Researcher: The target is a polyketide cyclase from Clostridia: MTPKQYFRQMHSLLISLDFVEDFQIREVSATEDFGYQRLRLNLVGGNMVEMFEYVVREHGRLSTLNYSFHLQAADGTLIKRWDNAPHYPWLKNFPHHLHDGMRNQVLPSVAMTGRKFLKELKRIHGR

The starting antibody Fv, with its heavy chain (HC) and light chain (LC) each numbered sequentially, is: VH: EVQLVESGGGLVQPGGSLRLSCAASGFTVSDHAMTWVRQAPGKGLEWVSVIRTKGSTYYADSVKGRFTISRHNSKNTLFLQMNSLRAEDTAVYYCARLVNNFIMHVWGQGTTVTVSS VL: DIQMTQSPSSLSASVGDRVTITCRASQSINDELNWYQQKPGKAPKLLIFAAETLMTGAPSRFSGSGSGTDFTLTISSLQPEDFATYYCQQDYDTTTATFGQGTKLEIK

Here is the predicted structure of the unmutated complex.
Amino acid sequence: MTPKQYFRQMHSLLISLDFVEDFQIREVSATEDFGYQRLRLNLVGGNMVEMFEYVVREHGRLSTLNYSFHLQAADGTLIKRWDNAPHYPWLKNFPHHLHDGMRNQVLPSVAMTGRKFLKELKRIHGR
Amino acid sequence: EVQLVESGGGLVQPGGSLRLSCAASGFTVSDHAMTWVRQAPGKGLEWVSVIRTKGSTYYADSVKGRFTISRHNSKNTLFLQMNSLRAEDTAVYYCARLVNNFIMHVWGQGTTVTVSS
Amino acid sequence: DIQMTQSPSSLSASVGDRVTITCRASQSINDELNWYQQKPGKAPKLLIFAAETLMTGAPSRFSGSGSGTDFTLTISSLQPEDFATYYCQQDYDTTTATFGQGTKLEIK
Repeated sequence: MTPKQYFRQMHSLLISLDFVEDFQIREVSATEDFGYQRLRLNLVGGNMVEMFEYVVREHGRLSTLNYSFHLQAADGTLIKRWDNAPHYPWLKNFPHHLHDGMRNQVLPSVAMTGRKFLKELKRIHGR
Repeated sequence: EVQLVESGGGLVQPGGSLRLSCAASGFTVSDHAMTWVRQAPGKGLEWVSVIRTKGSTYYADSVKGRFTISRHNSKNTLFLQMNSLRAEDTAVYYCARLVNNFIMHVWGQGTTVTVSS
Repeated sequence: DIQMTQSPSSLSASVGDRVTITCRASQSINDELNWYQQKPGKAPKLLIFAAETLMTGAPSRFSGSGSGTDFTLTISSLQPEDFATYYCQQDYDTTTATFGQGTKLEIK
């Protein structure tokens, strides 16, 4: 799977997600071996999402190197953000971490991908 | 899981009125933009009307002033009120749920309206 | 008002053929063009959106291309289930949607 195919599969998935009202492809750039995208989602209920993901393909395997997956309320208040910017070296699973806006905390996280983030959004906003 | 089911089609005389219903299940109808598309026998698809999440409505020129799109949140149902019906309104009428502007992913199976004397 | 013109209006082809259907907009619509497949007695099905993005579950033999005013739908090797009517639809105007007239694809 190339970076371009990965991004297009994600766009197609967004069409079928019932909690997504609309989405915008803010940026997308891809070669055969690496690419990045930035998406803005408007969710049913007024929450907003910004997704950034940088992916690389090596020996036919696609992996996420850098990401920021941001969920906020309509008024701009942070709900949750997963990212791997290397700002918290004391946390387990560094550099991966979760900003919990409701508790005003930064917590350890597993490595995230765009697909994992969309699954988490579905869990939070489903029914 | 997600379904749209149209009803209310039938035979009606020119100048008559008919109300179509589009019952939604698996989602809340007011959370998405919704549209009506029709198809005359042996003809292509023709967009009819849209209602946006914030309530604004738009119509094709061929139906402006005669048709009204609406929704009823407690019934989870989209409606198309059709007045002053004409022979050229004879068609299968589909409802569809929109994503973004006019991406029509979820469709009903249609209801048939026949306008003849 | 954005007018959409499909060509050809009908086409006869054999299983295994490569088929190209074109769609022309009366003004630039950037990449905001959708393609639908419709089989007799069934509702239309979204096949491609944003000119080139294939819906999940749609066969990889379908592809879309183009931007501005000229767009194409290509089927690389026809299968028996691909005999249907295909519609393009502009997604650019925020107040109206417009379909092309359709292209009926029949078995030869």

Modeller: Nothing here has been made or tested, so every structure and binding effect is a prediction.

Researcher: Is the predicted effect of HC T53S on affinity positive, negative or null?

Modeller: Essentially null, so the starting design remains the baseline. In CDR-H2, threonine hydrogen-bonds to E21 on a target strand and packs against it. Serine loses the packing but keeps the bond, suggesting that the methyl group is dispensable. LC F49 also picks up contact with target F23.

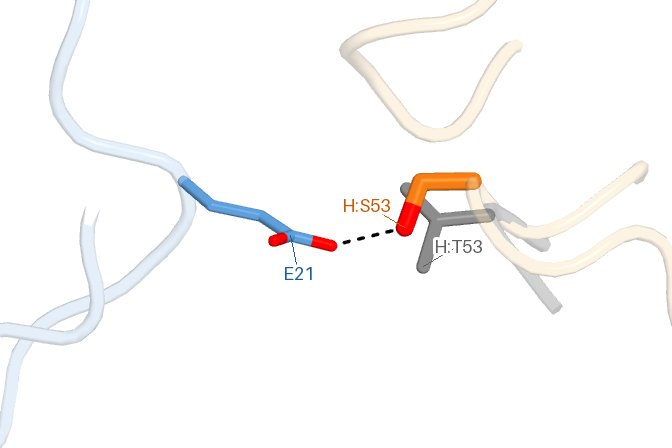
HC T53S beside target E21, with the old side chain gray, the new one orange and the target blue. The close-ups each come from a single predicted structure, whose polar contacts are dashed; the description keeps to bonds found in a majority of the models.

Researcher: How does HC N100S alter the modelled interaction?

Modeller: It greatly diminishes it. This CDR-H3 asparagine rests against target D22 and F23 and hydrogen-bonds to the F23 backbone. With serine, no reliable complex emerges. The shorter side chain probably cannot reproduce the amide's fit against that strand.

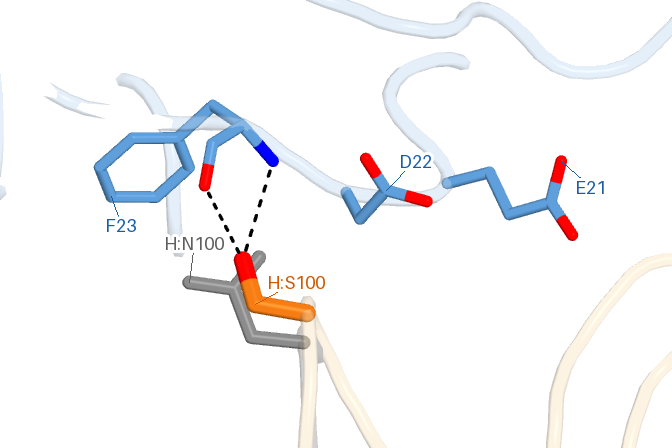
HC N100S with target E21, D22 and F23.

Researcher: Is HC T53R with LC F49L, L54I and M55F expected to compromise binding?

Modeller: Yes, severely, and the binding pose becomes uncertain. The replacements affect the bond to target E21 and the surface covering the target helix: framework residue LC F49 lies against H11, S12 and I15, while in CDR-L2, L54 grazes S12 and M55 touches I15. No single replacement can be blamed.

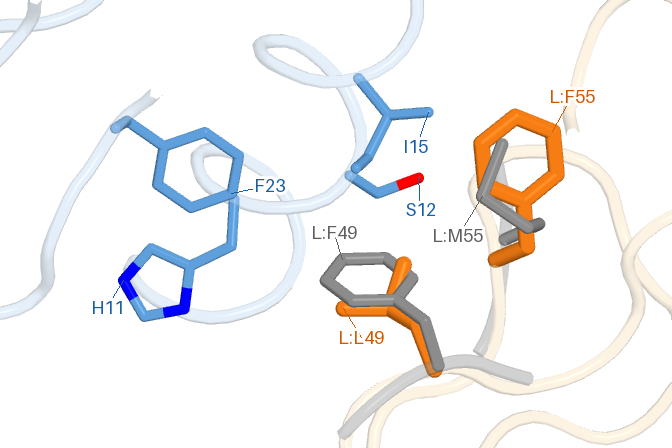
LC F49L and M55F overlaid on the baseline pose, with target H11, S12, I15 and F23.

Researcher: Do HC H105Y and LC M55I make this a better binder?

Modeller: Yes, the prediction improves, and this candidate becomes the baseline. In CDR-H3, histidine touches target I15, whereas tyrosine extends to S16 too. LC isoleucine keeps methionine's contact with I15. The larger ring plausibly covers the helix better, though the pair shares the credit.

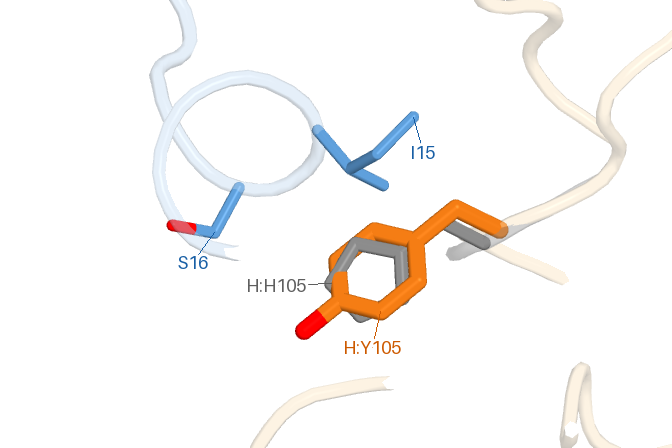
HC H105Y with target I15 and S16.

Researcher: What is the predicted effect of HC R97N, N100Y and Y105L with LC I55S?

Modeller: Strongly negative, with no dependable pose. Neutral asparagine cannot preserve the salt bridge from R97 in CDR-H3 to D18 in a target loop. The amide at HC 100 also goes, and both replacements beside target I15 offer less nonpolar surface. Any of these could contribute.

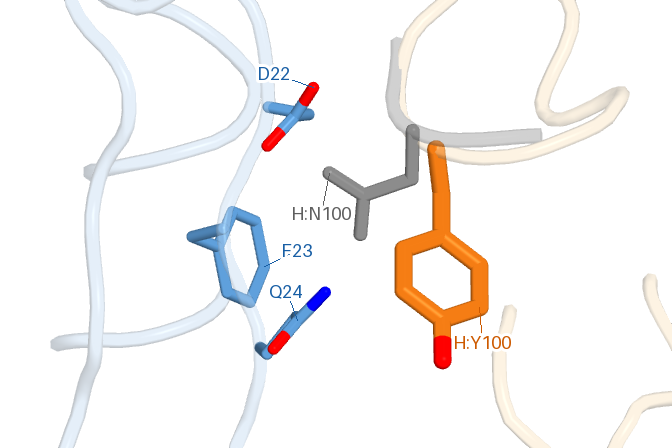
HC N100Y placed on the baseline pose, with target D22, F23 and Q24.

Researcher: How does HC S56T change the computed interaction?

Modeller: It leaves it about the same, and the baseline stays. Neither residue at this CDR-H2 position makes lasting contact with the target, so the added methyl presumably has nothing to engage.

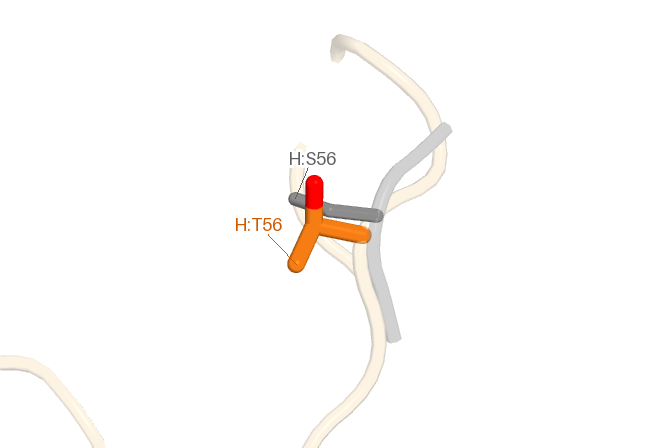
HC S56T, with no target residue near enough to draw.

Researcher: Does HC T53S compromise predicted binding on the current baseline?

Modeller: No, it roughly matches it and is not carried forward. Again the packing against target E21 disappears while the hydrogen bond survives, consistent with the hydroxyl being the useful part.

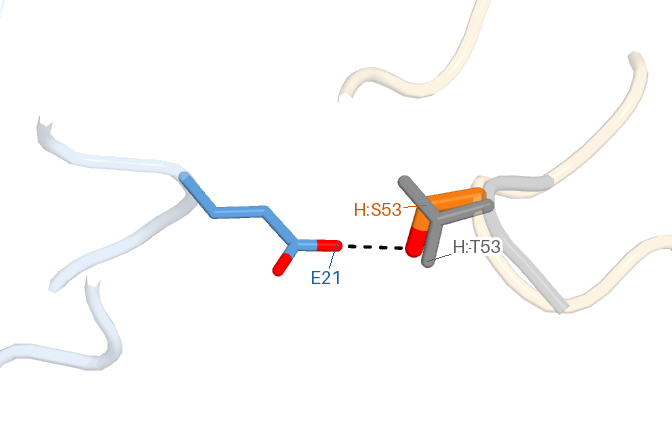
HC T53S with target E21.

Researcher: Would HC N100D and Y105F make a better binder?

Modeller: No, a much worse one is predicted, without a convincing pose. Aspartate resembles asparagine in shape, but lacks its side-chain hydrogen-bond donor and brings negative charge near target E21 and D22. That is a plausible cause, although the loss of tyrosine's hydroxyl beside the helix cannot be excluded.

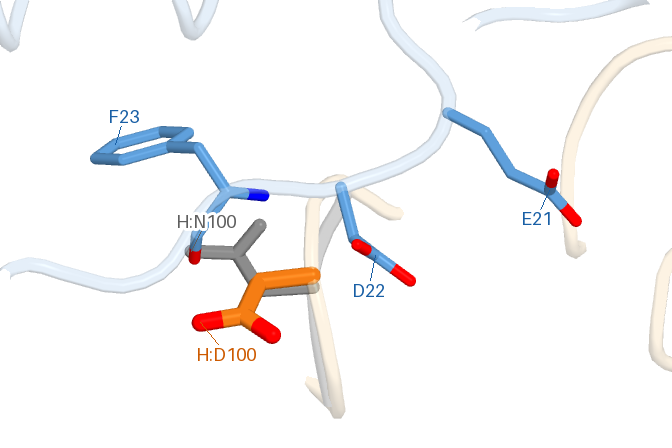
HC N100D with target E21, D22 and F23.

Researcher: Which way does expected affinity move with HC R97W and LC F49Y, E52T and I55E?

Modeller: Sharply down, and the complex cannot be placed with confidence. These remove the charges that pair HC R97 with target D18 and LC E52 with target R8. They also add a hydroxyl to the ring against the helix and put a carboxylate where isoleucine meets hydrophobic target I15. Their separate costs are unknown.

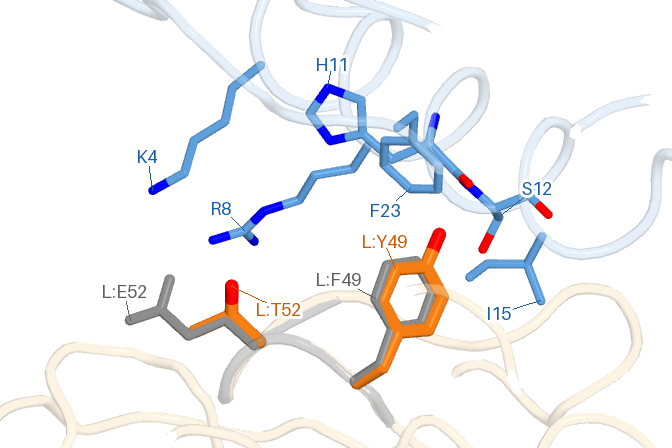
LC F49Y and E52T overlaid on the baseline pose, with target K4, R8, H11, S12, I15 and F23.

Researcher: What do HC H32S and Y105W with LC L54Y and T56I do to the modelled interaction?

Modeller: They weaken it greatly, leaving no trustworthy pose. In the baseline, HC H32 in CDR-H1 hydrogen-bonds to the target D18 backbone, and LC L54 and T56 bond to target S12 through their own backbones. Bulkier rings might crowd the helix, or serine might fall short of D18, but the cause is unresolved.

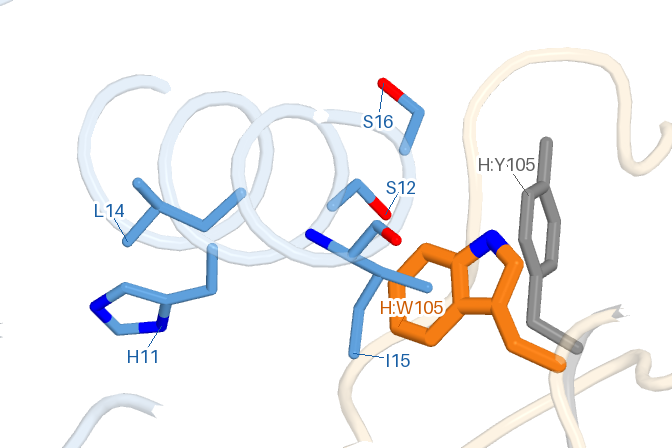
HC Y105W placed on the baseline pose, with target H11, S12, L14, I15 and S16.

Researcher: Does LC T53I compromise binding in the predictions?

Modeller: No, it improves it and gives a new baseline. This CDR-L2 threonine touches target R8, while isoleucine reaches H11 as well. A longer nonpolar side chain likely fits better between arginine's hydrocarbon stem and the histidine ring.

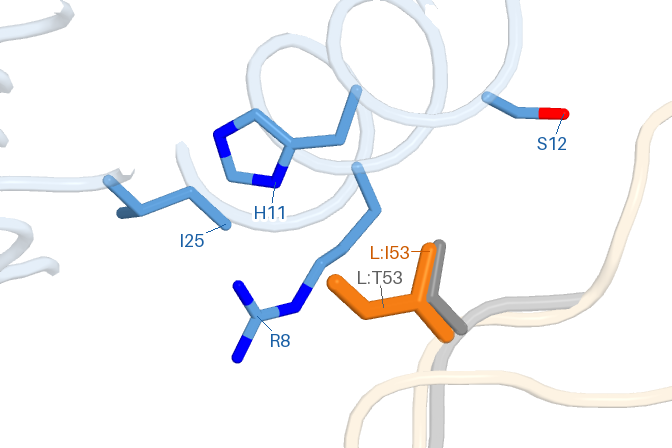
LC T53I with target R8, H11, S12 and I25.

Researcher: Does HC Y105R with LC F49G, I53P and T56I make a better binder?

Modeller: No, the prediction is about the same, so the baseline stands. Arginine keeps target I15 but loses S16, glycine only brushes I15, and proline keeps H11 but loses R8. LC I56 trades threonine's hydrogen bonds to S12 for packing on S12 and L13, and the LC L54 backbone bonds to S12. These gains may offset the losses, but the contacts don't fully explain such tolerance.

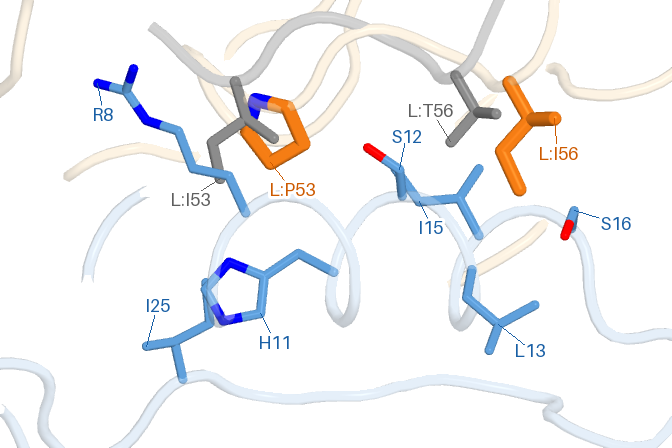
LC I53P and T56I with target R8, H11, S12, L13, I15, S16 and I25.

Researcher: Is the computed effect of HC T53N and N100F positive, negative or null?

Modeller: Strongly negative, and the pose is no longer reliable. Phenylalanine has no side-chain group to bond with the target F23 backbone, and asparagine may not reproduce threonine's bond to E21. The result fits a need for the amide at HC 100 without isolating it.

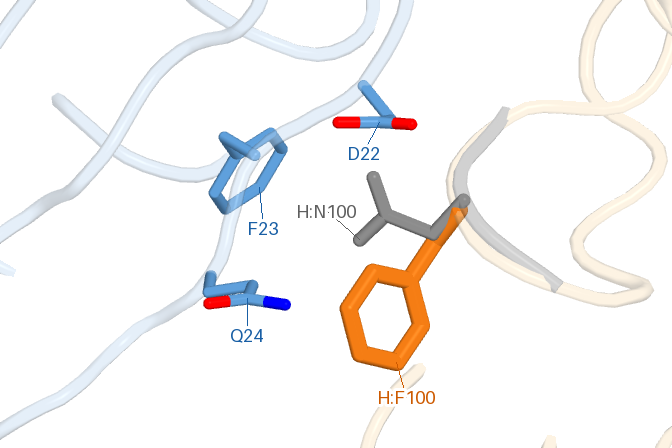
HC N100F with target D22, F23 and Q24.

Researcher: How do HC T53S and L98A with LC I55M and D91S alter the interaction?

Modeller: They are predicted to enhance it, and this candidate becomes the baseline. The restored LC methionine touches target S12 as well as I15. HC S53 keeps the bond to E21, while HC N100 loses its packing against D22. HC 98 in CDR-H3 and LC 91 in CDR-L3 have no persistent target contact before or after, so any effect there is probably indirect. The gain cannot be assigned to one replacement.

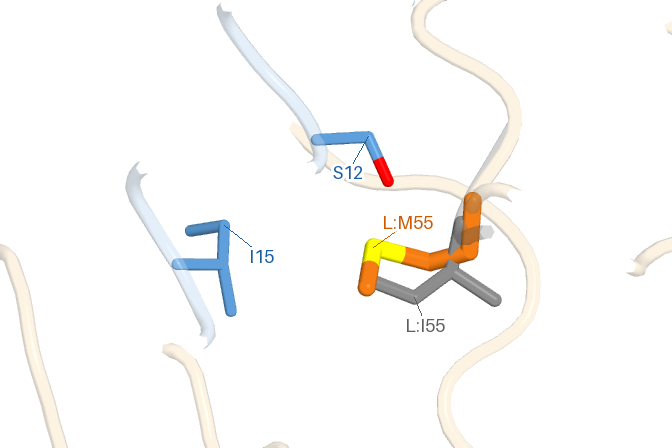
LC I55M with target S12 and I15.

Researcher: Are HC D31S and R97N expected to compromise binding?

Modeller: Yes, heavily. In CDR-H1, serine keeps aspartate's contact with target V44, but N97 makes no stable contact and the salt bridge to D18 is gone. A new bond from HC H32 to the target V20 backbone does not compensate. The lost bridge is the likelier cause, though the replacements come together.

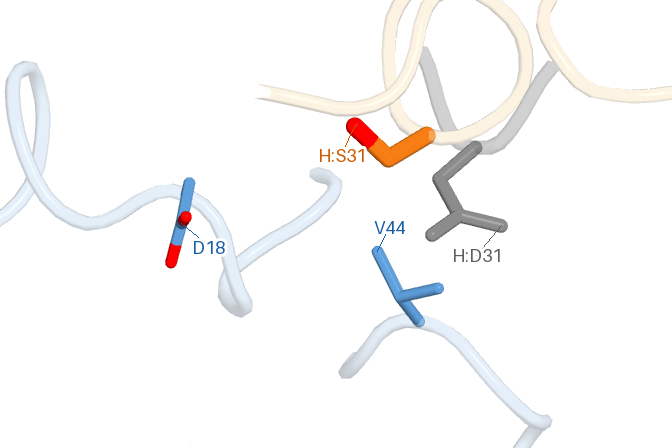
HC D31S with target D18 and V44.

Researcher: Which design is best overall?

Modeller: The one carrying HC T53S, L98A and H105Y with LC T53I and D91S. It has a confidently modelled interface and is predicted to bind far better than the start: VH: EVQLVESGGGLVQPGGSLRLSCAASGFTVSDHAMTWVRQAPGKGLEWVSVIRSKGSTYYADSVKGRFTISRHNSKNTLFLQMNSLRAEDTAVYYCARAVNNFIMYVWGQGTTVTVSS VL: DIQMTQSPSSLSASVGDRVTITCRASQSINDELNWYQQKPGKAPKLLIFAAEILMTGAPSRFSGSGSGTDFTLTISSLQPEDFATYYCQQSYDTTTATFGQGTKLEIK

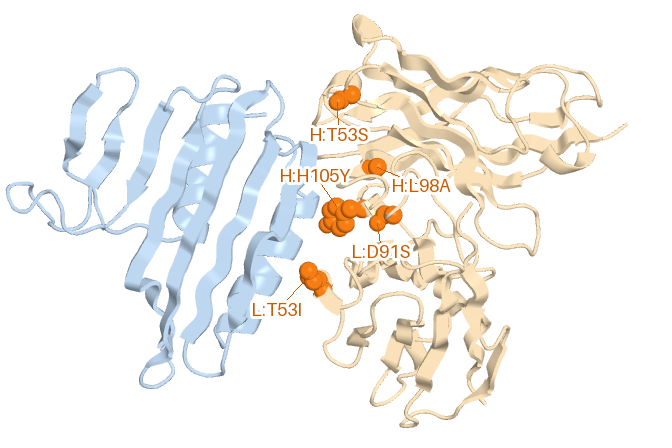
The final complex, with the target pale blue, the binder pale orange and side chains that differ from the start as orange spheres.

Researcher: What does this target want from a binder?

Modeller: Along the helix, the predictions favor nonpolar cover. HC V99, I103 and Y105 and LC F49 and M55 surround target I15, while LC I53 meets H11. At its edges, LC E52 pairs with R8 and LC T56 bonds to S12. This face tolerates some reshaping.

At the target's loop and strand, they favor specific polar partners: arginine at HC 97 and histidine at HC 32 for D18, a small hydroxyl side chain at HC 53 for E21, and asparagine at HC 100 for the F23 backbone. Above all, avoid replacing HC N100 or R97. Every candidate that does so is predicted to bind far worse, although only N100S shows this on its own.